# A helical minibinder against a Halopelagius DUF4760 protein

A surface that mixes carboxylates with exposed aliphatic and aromatic side chains poses a chemical problem: a binder must cover the nonpolar groups without stripping water from charges it cannot pair. The site considered here, on a DUF4760 domain-containing protein from Halopelagius, was such a surface. All structures and effects on binding described below were computed, not measured.

Target sequence: MFDIQPTLMGSLLTASASLFGALVGAIVPQQIRVRNRRKNLRLALRSEINQIFLHELHVDVLAEFTEAGNLSQLLPTAVYHANAGQIGQLSSDEIEAIVTVYSKIDSITLYFERTSHEELSWEYLDKFSADFEEAHSKAIAEIDKRL

Starting minibinder, 77 residues: MSAEEYLELADEQLELALSLAREFNANEGSMSPEEQAESLARVFAAARNNYDFFMQAVELDESLTSEDFADWRKARR

Initially, binder helix 1 ran along the target from His58 past Val61 and Phe65 to Asn70. Helix 2 met target Glu56, Phe65 and Leu74, and helix 3 reached target His58 and Trp122. A script chose the mutations, and each variant was built from and compared with the incumbent, the best design up to that point.

## Helices 1 and 2 across the central surface

R22K+A47D underperformed the starting design by a wide margin in silico. Binder Arg22 had formed a salt bridge with target Glu64, whereas Lys22 only rested against it. Binder Ala47 had grazed target Glu56 and Leu57; in a shifted pose, Asp47 hydrogen-bonded to target His58. The lost ion pair and the added carboxylate on an acidic surface were both plausible costs, but could not be separated.

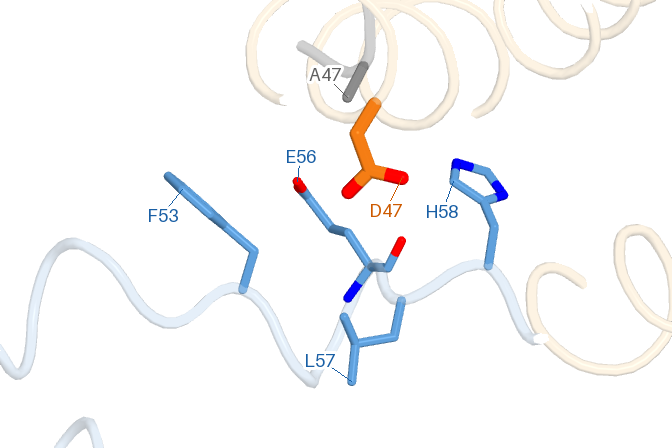
A47D near target Glu56, Leu57 and His58, with the old side chain gray, the new one orange and target residues blue. Here and below, any dashes link polar atoms that lie close in one sampled model; the discussion ignores those that don't recur across predictions.

F24T+L40V performed about as well as the incumbent. Binder Phe24 and Leu40 had both lain against target Phe65 and Gln73, while the smaller Thr24 only brushed Phe65 and Val40 only brushed Gln73. The pose shifted, bringing binder Phe44 onto target Leu57 and binder Asp71 onto target Trp122, which may have offset the thinner packing. The variant was not kept.

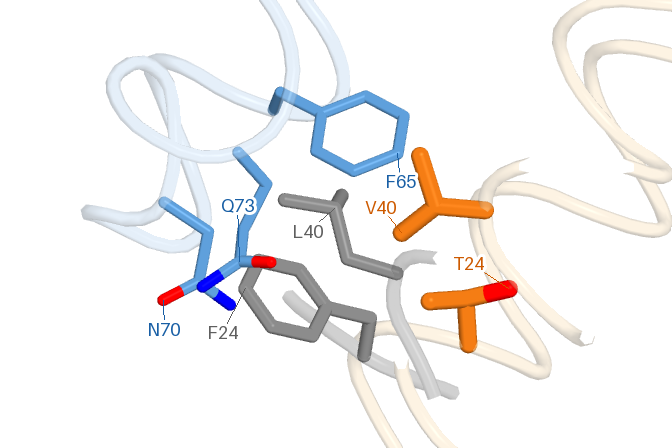
F24T+L40V near target Phe65, Asn70 and Gln73.

N25F underperformed severely in silico. Binder Asn25 had touched target Phe65 and Ala68 while hydrogen-bonding to target Asn70. A phenyl ring is larger and cannot make that bond, but no reliable binding arrangement was predicted, so its contacts could not be assessed.

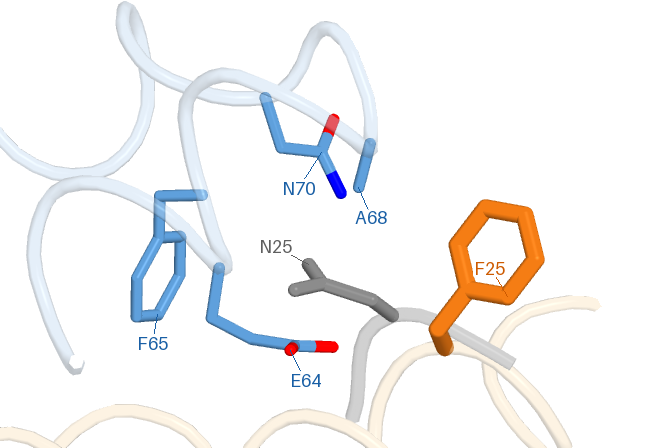
N25F laid onto the incumbent's pose, near target Phe65, Ala68 and Asn70.

With L18D+K74R, the design greatly underperformed the incumbent and again lacked a trustworthy pose. Binder Leu18 had covered target Asp60 and Val61, whereas binder Lys74 had no stable partner. Asp18 was the likelier cause, since it would replace nonpolar packing with a negative charge beside a target carboxylate, though it was not tested alone.

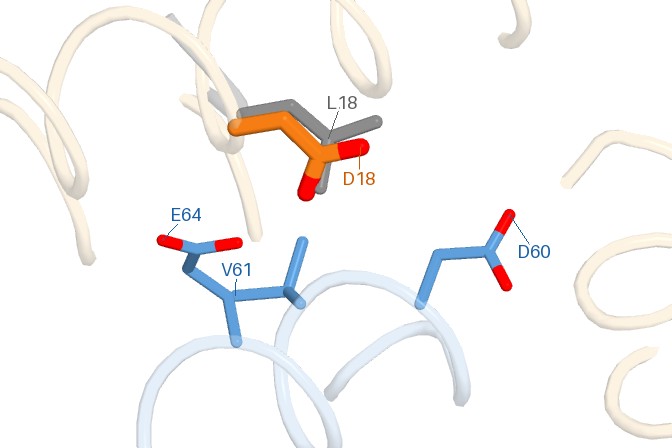
L18D laid onto the incumbent's pose, near target Asp60, Val61 and Glu64.

## The polar edges at target His55 and Asn70

Y51K outperformed the starting design in silico and became the incumbent. On helix 2, binder Tyr51 had leaned on target Glu56; Lys51 instead donated a hydrogen bond to the backbone of target His55. The pose shifted as well. Binder Val43 left target Phe65, binder Phe44 gained target Leu57, and binder Ser66 met target Trp122 and hydrogen-bonded to target Asp126. The predicted gain could have come from this reseating as much as from the lysine's own bond.

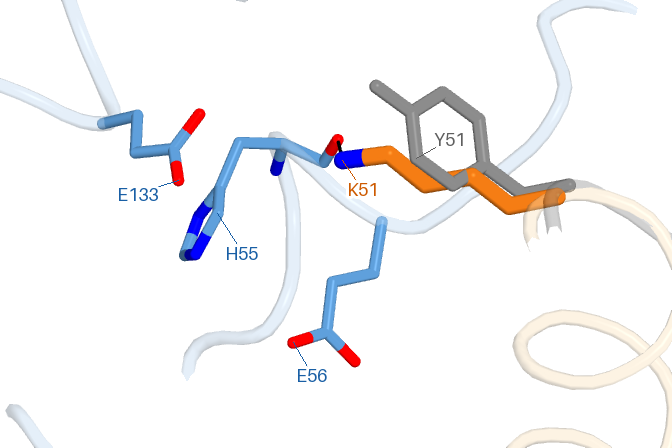
Y51K near target His55, Glu56 and Glu133.

N25F, repeated on the Lys51 background, heavily underperformed the new incumbent. This time a pose was available: binder Phe25 touched target Phe65, Ala68 and Asn70, but the hydrogen bond to Asn70 was gone. Nearby, binder Phe24 lost target Phe65 and binder Glu28 lost its bond to target Gln73. The two results suggested that this position needed a compact polar group, and that a ring disturbed its neighbors.

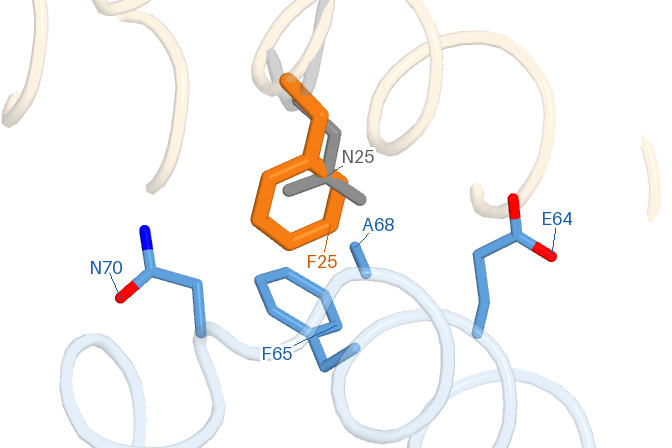
N25F near target Glu64, Phe65, Ala68 and Asn70.

E28D left performance essentially unchanged and was not adopted. Binder Glu28 had hydrogen-bonded to target Asn70 and Gln73, and aspartate, one methylene shorter, reached only Asn70. The bond to Gln73 therefore appeared dispensable.

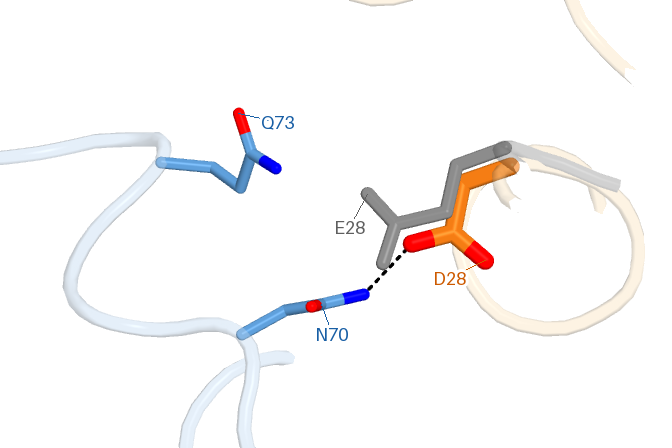
E28D beside target Asn70 and Gln73.

## Helix 3 and the surroundings of target His58

F69L underperformed in silico. The ring of binder Phe69 had rested on target His58, but Leu69 found no lasting contact. Several contacts elsewhere were exchanged, with binder Phe44 leaving target Leu57 and binder Val43 regaining target Phe65. Hydrophobicity alone was apparently insufficient here; the reach and flat face of the ring probably mattered.

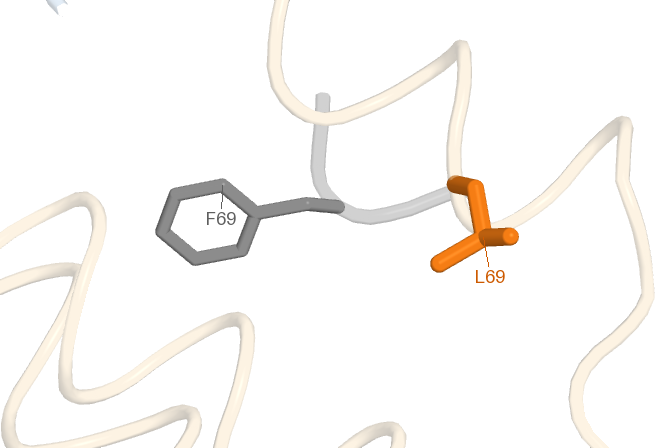
F69L, with no target residue close enough to be drawn.

The double mutation S66D+E67D also underperformed the incumbent. Binder Ser66 and Glu67 had both touched target Trp122, with the serine bonding to target Asp126. Neither aspartate held a consistent contact, and binder Arg73 lost a salt bridge to target Asp60. Exchanging a hydroxyl donor for a carboxylate opposite Asp126 would be expected to repel, and shortening residue 67 may have withdrawn it from the indole.

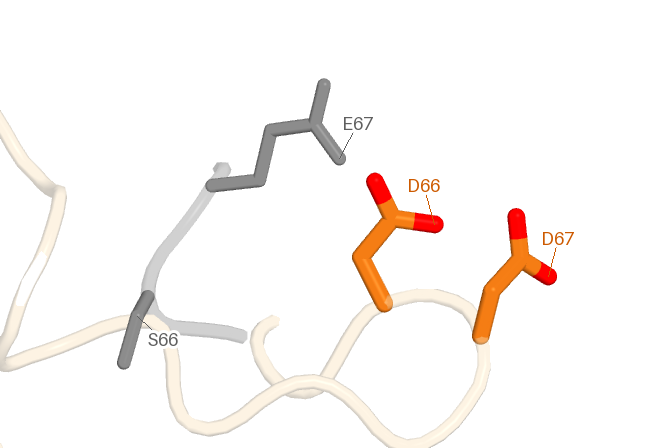
S66D+E67D, with no target residue near enough to be shown.

For L14Y+E28T, the result was marked underperformance in silico. On helix 1, binder Leu14 had touched target His58; Tyr14 kept that contact and added a hydrogen bond to target Asp60. Binder Thr28, however, only skimmed target Asn70 and Gln73, without the glutamate's bonds. Binder Ser66 and Glu67 also lost their hold on the target's Trp122 region. The new bond evidently did not compensate, although neither mutation could be blamed individually.

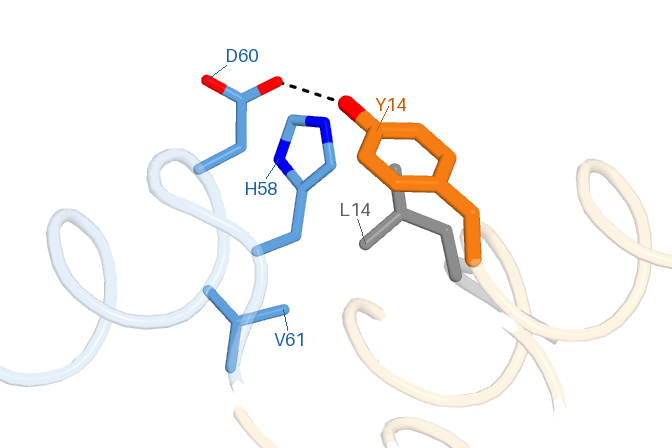
L14Y near target His58, Asp60 and Val61.

K51Y+E67K outperformed the incumbent by a large margin in silico and replaced it. The restored binder Tyr51 gave up the lysine's backbone bond but lay against both target His55 and Glu56, and binder Lys67 touched target Trp122 as the glutamate had. Binder Val43 returned to target Phe65, and binder Arg48 to target Glu56.

Because position 51 had reverted, this variant differed from the starting design only by E67K, which thus accounted for the advance over the start. A positive charge might suit an indole ring and an acidic neighborhood, but no salt bridge from Lys67 appeared, and its contacts alone did not explain the size of the gain.

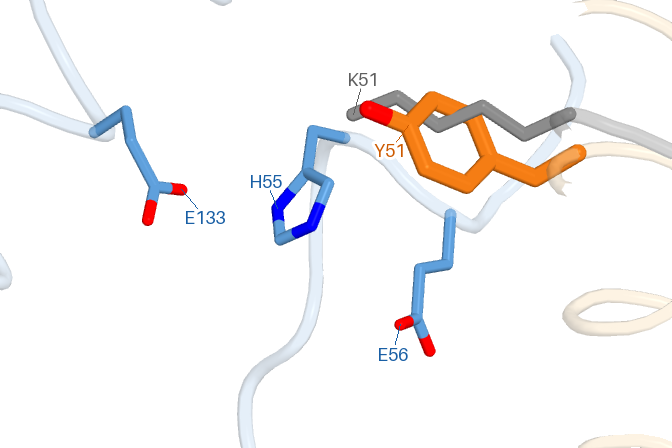
K51Y near target His55, Glu56 and Glu133.

L14F+A21L underperformed drastically, and its placement on the target could not be predicted with confidence. Binder Leu14 had sat against target His58 and binder Ala21 against target Phe65. Enlarging both may have held helix 1 off the surface. Both variants with an aromatic residue at position 14 had now fared badly, but each carried a second mutation.

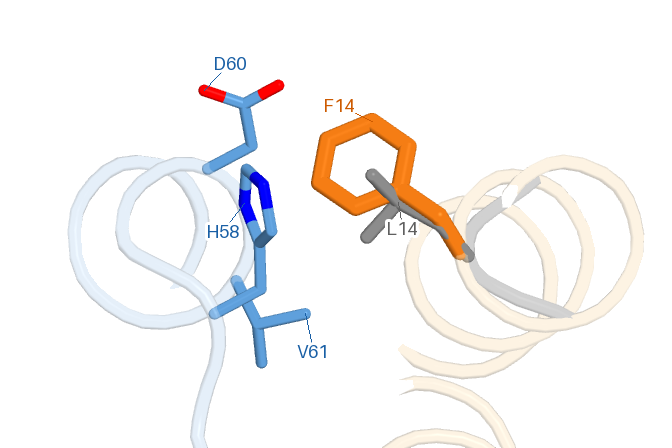
L14F laid onto the incumbent's pose, near target His58, Asp60 and Val61.

S66T roughly matched the incumbent, which was retained. Like the serine, binder Thr66 touched target Trp122 and hydrogen-bonded to target Asp126. Together with the earlier aspartate variant, this suggested that the hydroxyl was the useful feature and that an extra methyl made little difference.

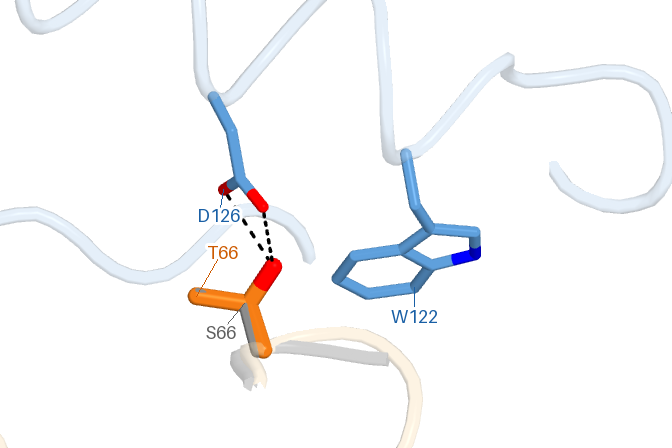
S66T beside target Trp122 and Asp126.

## Small side chains and the rim around target Phe65

A47G underperformed the incumbent in silico. Binder Ala47 had made glancing contact with target Glu56 and Leu57; glycine retained only the former, and binder Tyr51 lost target His55. Glycine also tends to destabilize helices, which may have loosened helix 2. With the earlier Asp47 variant, the result pointed to a small, uncharged, helix-forming residue here.

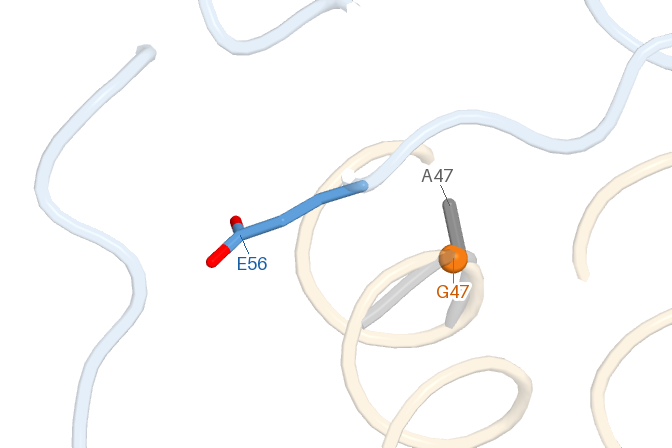
A47G near target Glu56.

A17T made no appreciable difference and was set aside. Binder Ala17 had scarcely reached target Val61, whereas Thr17 made full contact with it. Any benefit was either small or perhaps canceled by the lower helix propensity of a β-branched residue.

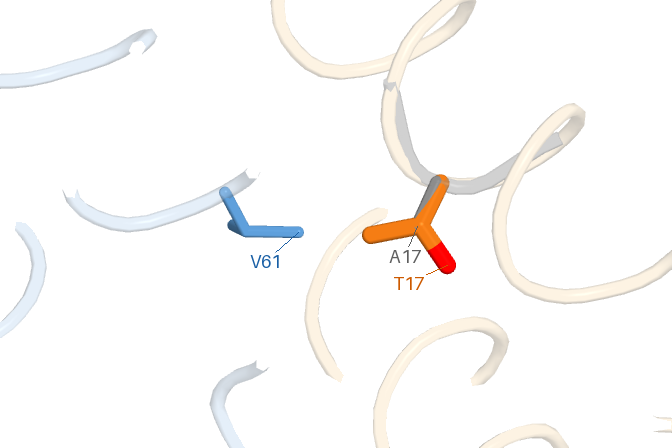
A17T beside target Val61.

F24K+K67E performed on a par with the incumbent and was not carried forward. Binder Lys24 kept the phenylalanine's contact with target Phe65 and hydrogen-bonded to target Gln73, although binder Asn25 lost touch with Phe65. Binder Glu67 remained against target Trp122. This result qualified the earlier gain from E67K: either Lys24 compensated for the reversal, or the advantage of Lys67 was less robust than it had seemed.

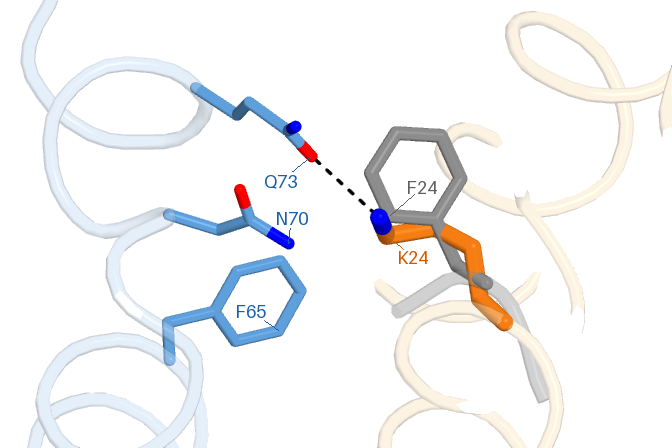
F24K near target Phe65, Asn70 and Gln73.

Tested on the Lys67 background, E28D again neither outperformed nor underperformed in silico. Binder Asp28 kept the hydrogen bond to target Asn70 and gave up the one to target Gln73, as before. The incumbent kept its glutamate.

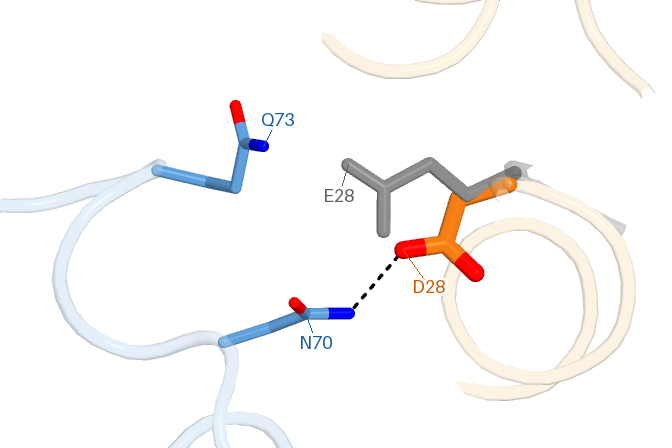
E28D beside target Asn70 and Gln73.

F24L+F44L was likewise about level with the incumbent and did not displace it. Binder Leu24 retained target Phe65 but not Gln73, and binder Leu44 only grazed target Leu57 and Leu74, which Phe44 had contacted firmly. Neither ring seemed essential, in contrast to binder Phe69.

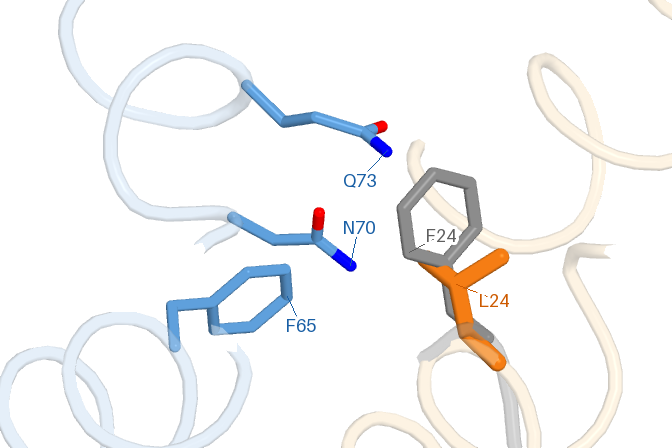
F24L near target Phe65, Asn70 and Gln73.

## The interface as a whole

The best design was the one produced by K51Y+E67K, carrying the single net mutation E67K. It far outperformed the starting design in silico, and its interface was predicted with confidence.

Final sequence: MSAEEYLELADEQLELALSLAREFNANEGSMSPEEQAESLARVFAAARNNYDFFMQAVELDESLTSKDFADWRKARR

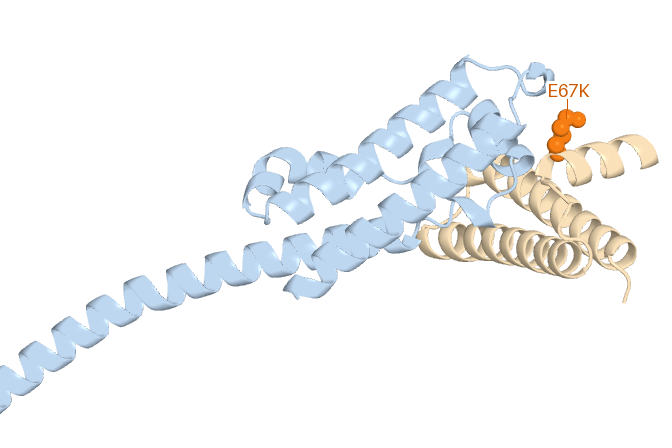
The final complex, with the target pale blue, the binder pale orange and the side chain that differs from the start, Lys67, as orange spheres.

On helix 1, the predictions favored a compact polar residue at binder position 25 and a carboxylate at 28, both bonding to target Asn70. On the weaker evidence of paired mutations, they also favored Leu14 against target His58, Leu18 over target Val61, a small Ala21 against target Phe65, and Arg22 paired with target Glu64. Binder positions 17, 24, 40 and 44 tolerated the substitutions tried.

On helices 2 and 3, the predictions favored alanine at 47, an aromatic ring at 69 against target His58, and serine or threonine at 66 facing target Asp126. Tyrosine and lysine both served at 51, and lysine at 67 beside target Trp122 was preferred, with some doubt. Binder Arg48 and Arg73 paired with target Glu56 and Asp60 but were never varied. The changes to avoid were phenylalanine at 25, leucine at 69 and glycine at 47, and probably also added bulk at 14 or 21 and new carboxylates at 18, 47 or 66, close to the target's own negative charges.